Editing a nanobody against a VRR-NUC domain protein

The nanobody covered a mixed surface on a VRR-NUC domain-containing protein from Bacillota. A strand and a neighbouring helix formed a largely hydrophobic patch, bordered by lysines, arginines and several acidic side chains.

Target sequence: MLEKDIEQKLKVSLERMGCLVMKFVSPGNSGVPDRLVFIPGGRLLLVELKRPGKKLRPLQKVWKRKFEALGFMHFVVDCDEDILALTRVVQKIRGDNA

Starting nanobody: EVQLAESGGGLVEPGGSLRLSCAASGRSFTIFLMGWGRQAPGKQRELVATIERGRYTDYVDSVKGRFTISRDNAKNTVYLQMNSLKPEDTAVYYCNAVATDDDGRIKESWGQGTQVTVSS

In silico complex, binder last:
Amino acid sequence: MLEKDIEQKLKVSLERMGCLVMKFVSPGNSGVPDRLVFIPGGRLLLVELKRPGKKLRPLQKVWKRKFEALGFMHFVVDCDEDILALTRVVQKIRGDNA
Amino acid sequence: EVQLAESGGGLVEPGGSLRLSCAASGRSFTIFLMGWGRQAPGKQRELVATIERGRYTDYVDSVKGRFTISRDNAKNTVYLQMNSLKPEDTAVYYCNAVATDDDGRIKESWGQGTQVTVSS
Repeated sequence: MLEKDIEQKLKVSLERMGCLVMKFVSPGNSGVPDRLVFIPGGRLLLVELKRPGKKLRPLQKVWKRKFEALGFMHFVVDCDEDILALTRVVQKIRGDNA
Repeated sequence: EVQLAESGGGLVEPGGSLRLSCAASGRSFTIFLMGWGRQAPGKQRELVATIERGRYTDYVDSVKGRFTISRDNAKNTVYLQMNSLKPEDTAVYYCNAVATDDDGRIKESWGQGTQVTVSS
């Protein structure tokens, strides 16, 4: 499965739940997560998209730790199972039971 | 995998209080969501309370004002203070955690459960 396929599936799935999924670009800050996910109720989480089986690069791990230290949720998505798990997290944040 | 150890269940009279604790342990992980679900006999398991790493909390309506969830991020421990207990609160209470490992993979875990019995 190509990363583009995972990106589109994630976007469709989360938009159906009322989220905005936006590309995250920060000039001068290499390795920031690929996507910002804005969730109804005023919450935000960070997503790194990977081709199946690919791991976070060291700089991406640094950003993961920085965002987590501030209390933000950071997830890696590389397959359909990760997308499903993330939709369940979004349901819990919104107060919807799955 | 995150392992969850619940404690604090027991038998209590209506109007009484209990405090549940759940400690998370395991290999390197970051816990974003912790919470409590419960399952009464003959009913489906329901989430009762959740708390995010950023301290946002949510409760099912039936426990609002009576139950308080809190967490100690340094100890990876979540607590559920249950006050003004009613017979309807009788259930097995399960700790829940959503975490990521160092590679950012999502892991959801449930504990073994602790019995809470509110007898009239």

Residues are numbered sequentially along each chain, without an antibody numbering scheme. All structures and effects described here were computed, and no binding was measured.

At the start, the binder's F32 in CDR1 and T100 and I106 in CDR3 lay against the target's F75. Its E52 in CDR2 paired with the target's R43, and charged CDR3 residues formed further salt bridges around the patch. Each variant was made from the template, meaning the best design up to that point, and compared with it.

Changing R to G at position 105 reduced predicted binding sharply. This CDR3 arginine had formed salt bridges with the target's D78 and D82. The variant could not be placed reliably on the target, so its contacts were unknown. Glycine removes the charge and makes a loop more flexible, and either could have mattered.

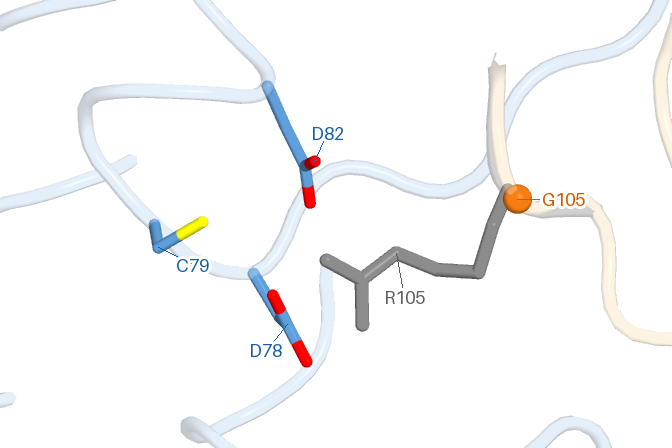
R to G at position 105 near the target's D78, C79 and D82, with the old side chain gray, the new one orange and target residues blue. Only one of the repeated predictions is pictured each time, with dashes for its possible hydrogen bonds; some don't hold up in repeat predictions, and the text doesn't count them.

With E to Q at position 52 and I to V at position 106, predicted binding was reduced. Glutamine traded the salt bridge to the target's R43 for a hydrogen bond and touched its M73 and I93. The shorter valine still met the target's F75 and A85 but no longer reached L86. Either the lost charge or the poorer hydrophobic fit could have been responsible.

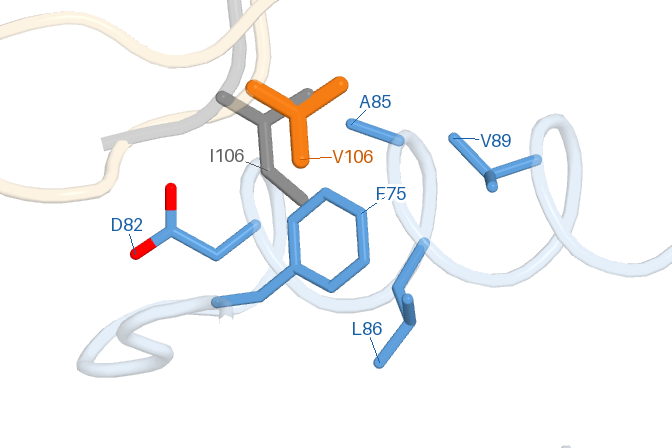
I to V at position 106, with the target's F75, A85, L86 and V89.

A variant combining T to E at position 100 with G to W at position 104 showed greatly reduced predicted binding. In the template, T100 rested on the target's F75, and G104 made a backbone-to-backbone hydrogen bond with its V76. No dependable pose emerged for the variant. A charge beside an aromatic ring and a bulky group so near the target's strand were both plausible causes.

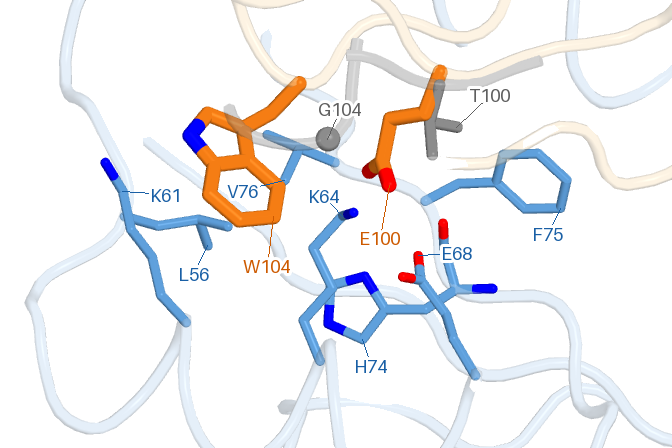
T to E at position 100 and G to W at position 104, laid onto the template's pose near the target's K64, H74, F75 and V76.

Predicted binding was reduced by D to M at position 101, in CDR3. The aspartate's backbone had hydrogen-bonded to the target's K64, which methionine only grazed. The binder's D103 also lost its salt bridge to the target's K55, although T100 and E108 gained polar contacts. Removing an acid near several target lysines may have been the cost.

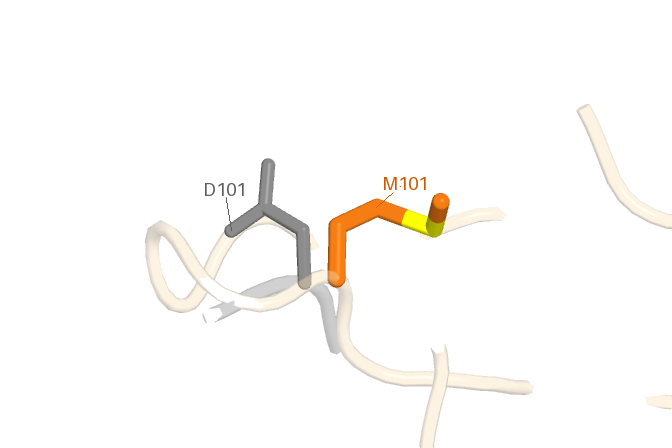
D to M at position 101, with no target residue close enough to be drawn.

E to W at position 108 left predicted binding essentially unchanged. This CDR3 position gave up a salt bridge with the target's K92 and instead lay against R88, V89 and K92 on the helix. Ring packing apparently made up for the charge pair, and the template kept its glutamate.

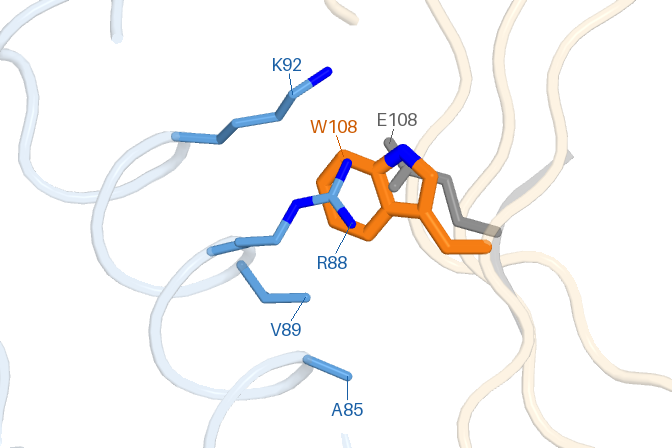
E to W at position 108, with the target's A85, R88, V89 and K92.

After G to A at position 104, predicted binding was about the same. Alanine kept the backbone hydrogen bond to the target's V76 and added packing against its K64, H74, F75 and V76. There seemed to be room for a methyl group but no benefit from it, and glycine stayed.

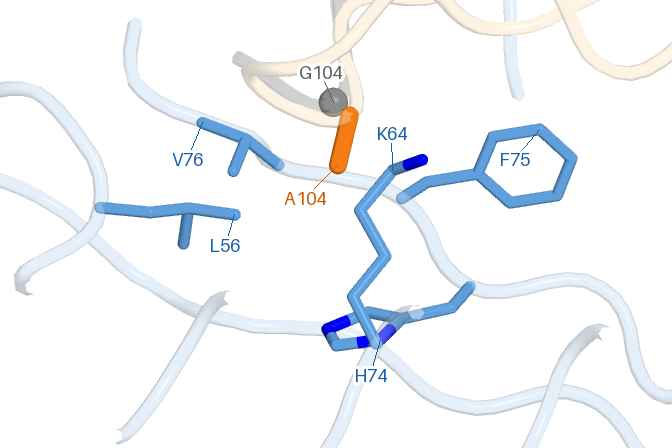
G to A at position 104, with the target's K64, H74, F75 and V76.

Replacing R with K at position 105 improved predicted binding. Lysine retained the salt bridges to the target's D78 and D82 and also packed against D82. Taken with the glycine result, this suggested that the acidic pair favored a positive charge, with the slimmer lysine perhaps fitting more closely. The variant became the template.

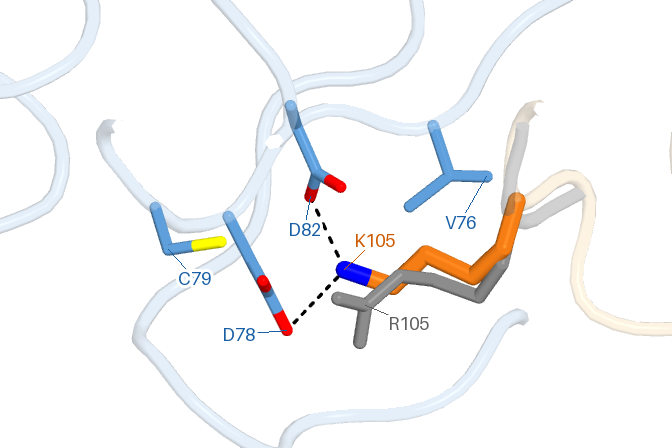
R to K at position 105, with the target's V76, D78, C79 and D82.

F to Y at position 32, together with D to E at position 103, also improved predicted binding. Tyrosine stayed on the target's M73 and F75, left V89, and gained hydrogen bonds to E68 and the backbone of H74. Its hydroxyl seemed well suited to the polar rim of the patch. In CDR3, the longer glutamate exchanged a salt bridge with the target's K55 for one with K61 and hydrogen-bonded to the backbone of its L56. Both edits were carried forward, their separate effects unknown.

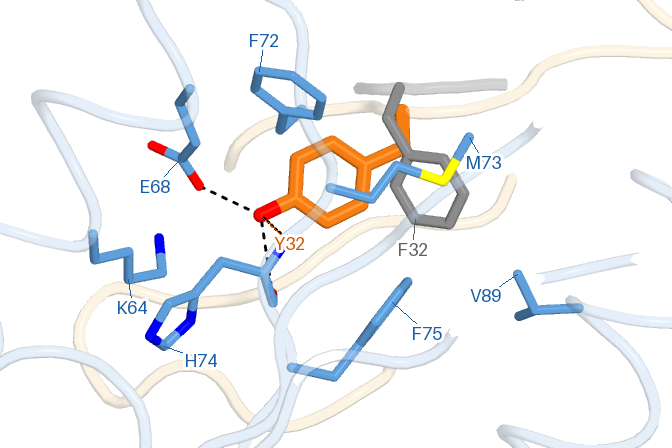
F to Y at position 32, with the target's E68, M73, H74, F75 and V89.

Predicted binding held steady with Y to F at position 56 and T to S at position 100. Phenylalanine in CDR2 lay against the target's R43 as tyrosine had, so the hydroxyl appeared dispensable. Serine preserved the template's hydrogen bond to the target's K64 but, lacking threonine's methyl group, lost contact with F75. Neither edit was retained.

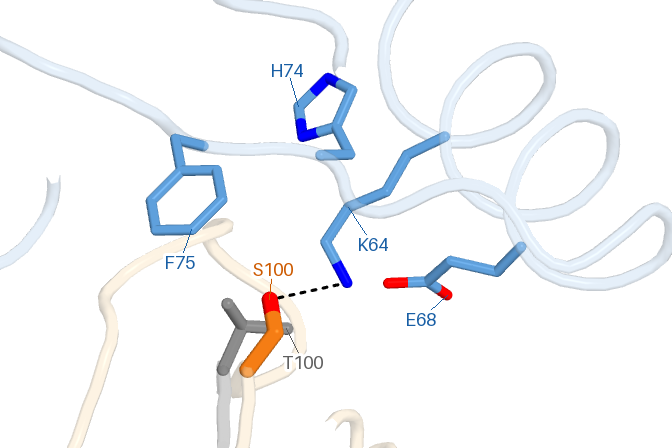
T to S at position 100, with the target's K64, E68, H74 and F75.

G to Q at position 104 reduced predicted binding by a wide margin. Glutamine kept the backbone bond to the target's V76 and even added hydrogen bonds to its E68 and H74. Next door, however, the binder's E103 lost its bonds to the target's L56 and K61. The larger side chain probably displaced part of the loop, at a cost the new contacts did not repay.

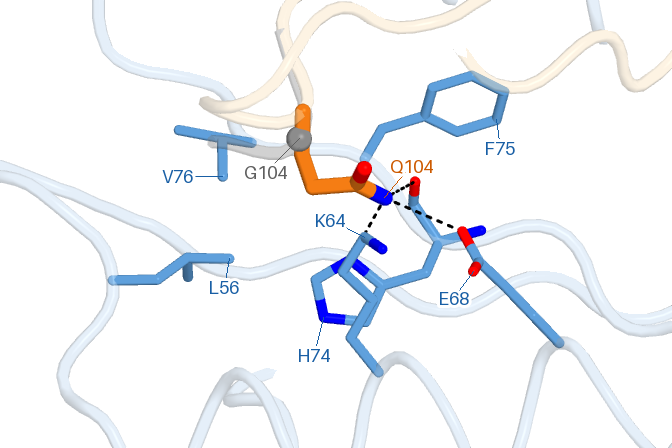
G to Q at position 104, with the target's L56, K64, E68, H74 and V76.

The pairing of E to L at position 52 with D to E at position 101 reduced predicted binding. Leucine kept contact with the target's M73 but could not form the salt bridge to R43. Glutamate at 101, like aspartate in this template, hardly reached the target's K64, and the binder's T100 lost its hydrogen bond to that lysine. The missing salt bridge was a likely cause, though the edits were not separated.

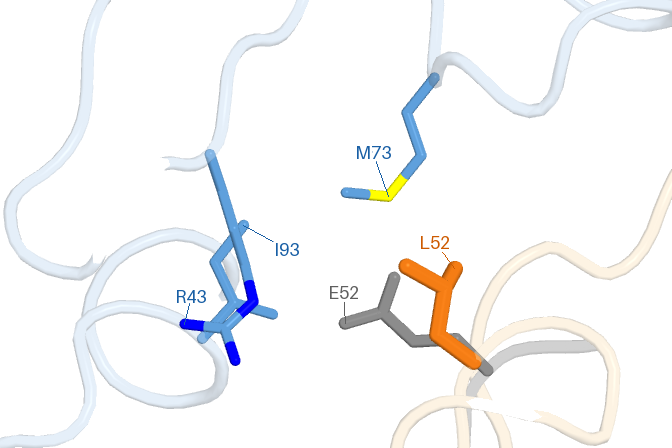
E to L at position 52, with the target's R43, M73 and I93.

When T to A at position 50 accompanied E to R at position 52, predicted binding was reduced. Alanine dropped a faint CDR2 contact with the target's K92. Arginine put a positive charge beside the target's R43, where an attractive pair had been, and R43 paired with the binder's D58 instead. Repulsion would fit the result, although a contribution from the alanine could not be excluded.

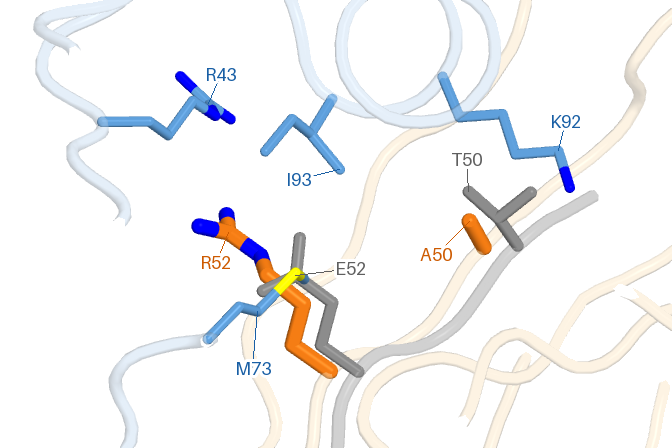
T to A at position 50 and E to R at position 52, with the target's R43, M73, K92 and I93.

D to Q at position 58 plus G to V at position 104 gave reduced predicted binding. The CDR2 aspartate had only brushed the target's K92 and G95, whereas glutamine hydrogen-bonded to the backbone of I93 and lay against G95. Valine lost the backbone bond to the target's V76, and the binder's E103 came away from K55, L56 and K61. This resemblance to the glutamine variant at 104 pointed toward crowding there, without proving it.

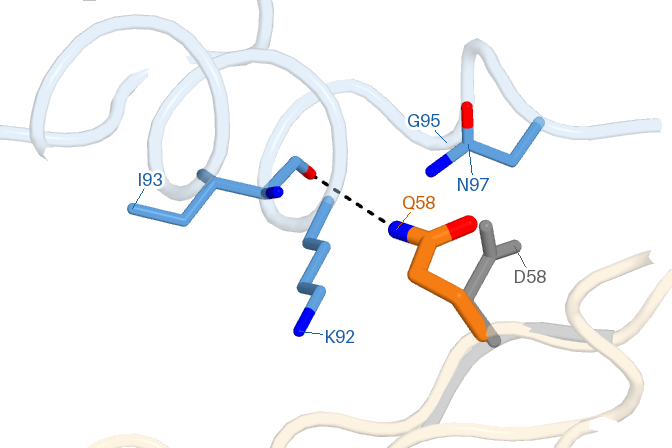
D to Q at position 58, with the target's K92, I93, G95 and N97.

Predicted binding was unchanged by Y to R at position 56 combined with D to Y at position 102. Arginine lay against the target's R43 as tyrosine had, despite their like charges. At 102 in CDR3, both the old and new side chains merely skimmed the target's L56 and K61, which may explain the tolerance. The template stayed as it was.

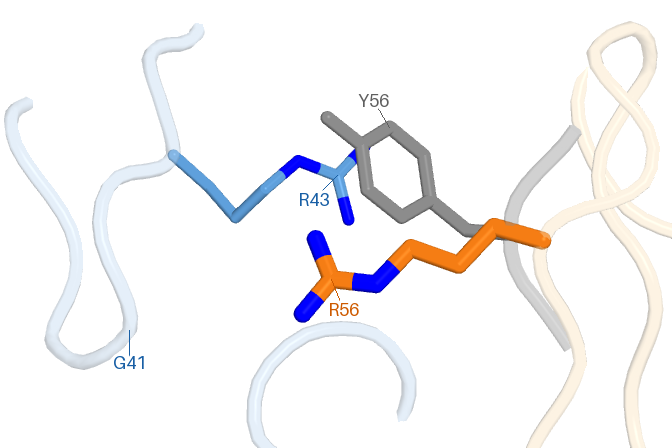
Y to R at position 56, with the target's G41 and R43.

On its own, Y to R at position 56 likewise made no appreciable difference to predicted binding, and was not kept. Arginine remained near the target's R43, this time without tyrosine's packing. The contacts did not explain why neither that loss nor the like charge carried a penalty.

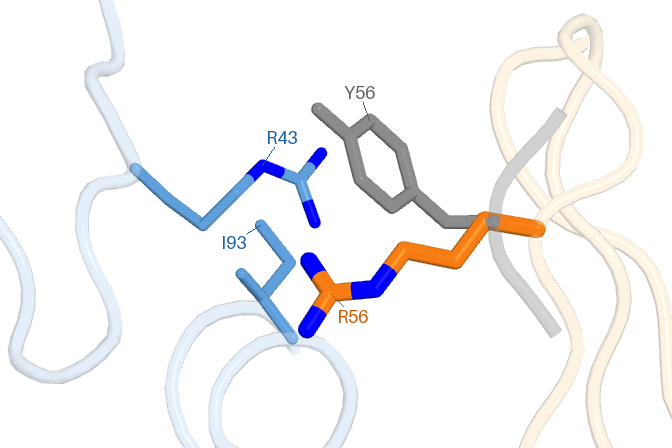
Y to R at position 56, with the target's R43 and I93.

With L to I at position 33 and D to N at position 58, predicted binding was improved. Isoleucine in CDR1 touched the same target residues as leucine, M73 and K92. Asparagine turned a marginal contact into a hydrogen bond with the backbone of the target's K92 and packing against G95. An amide can donate to the free carbonyls at a helix end, which aspartate cannot, but its share of the gain was not isolated. Both edits entered the template.

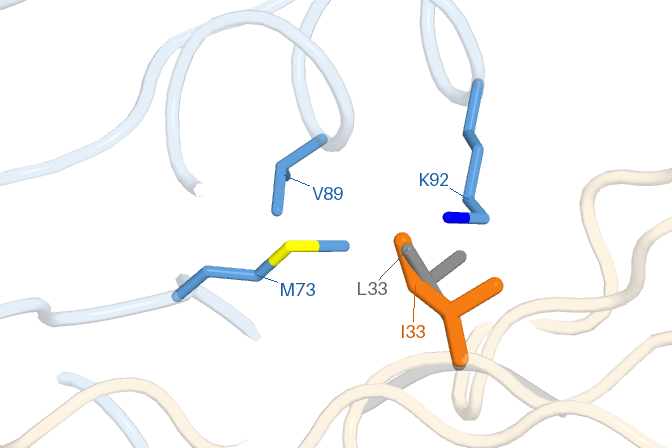
L to I at position 33, with the target's M73, V89 and K92.

S to G at position 28 and G to V at position 54 together improved predicted binding. Position 28 in CDR1 had no persistent target contact before or after. Valine gave CDR2 a new contact with the target's G71, and the adjacent binder residue R53 regained a hydrogen bond to the backbone of the target's E68. Valine may have steadied the loop, though an indirect effect from position 28 remained possible. Both edits were kept.

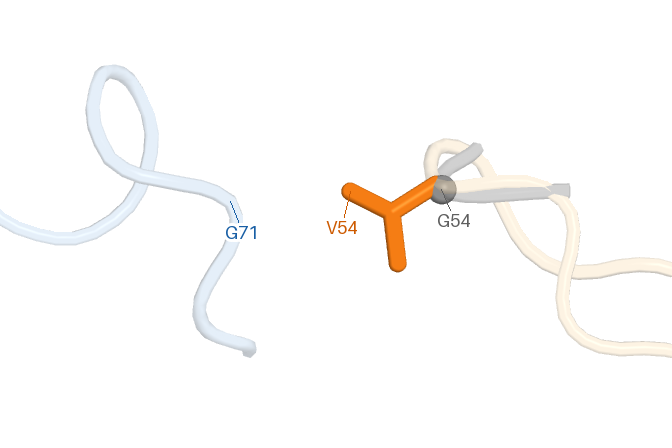
G to V at position 54, with the target's G71.

That variant was the best design overall, with a confidently modelled interface and predicted binding greatly improved over the start. It carried G28, Y32, I33, V54, N58, E103 and K105 in place of the original residues.

Final nanobody: EVQLAESGGGLVEPGGSLRLSCAASGRGFTIYIMGWGRQAPGKQRELVATIERVRYTNYVDSVKGRFTISRDNAKNTVYLQMNSLKPEDTAVYYCNAVATDDEGKIKESWGQGTQVTVSS

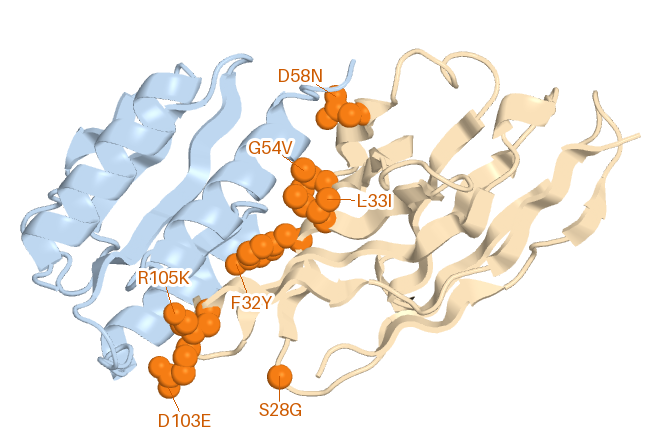
The final complex, with the target pale blue, the binder pale orange and the side chains that differ from the start as orange spheres.

For this target, the predictions favored a hydrophobic centre with well-matched polar edges. The best design covered the target's M73, F75, A85 and L86 using the binder's Y32, I33 and I106, with the tyrosine also bonding to the rim. Around them, the binder did best with lysine at 105 facing the target's D78 and D82, glutamate at 52 facing R43, and glutamate at 103 facing K61. Asparagine at 58 and valine at 54 extended the contact. Apart from the lysine, these preferences rested on paired edits.

Binder position 104 favored glycine or alanine, holding the backbone close to the target's V76, while positions 56, 102 and 108 tolerated the quite different side chains tried. The predictions argued against anything larger than alanine at 104, against glycine at 105 or methionine at 101, and, less directly, against removing the acid at 52.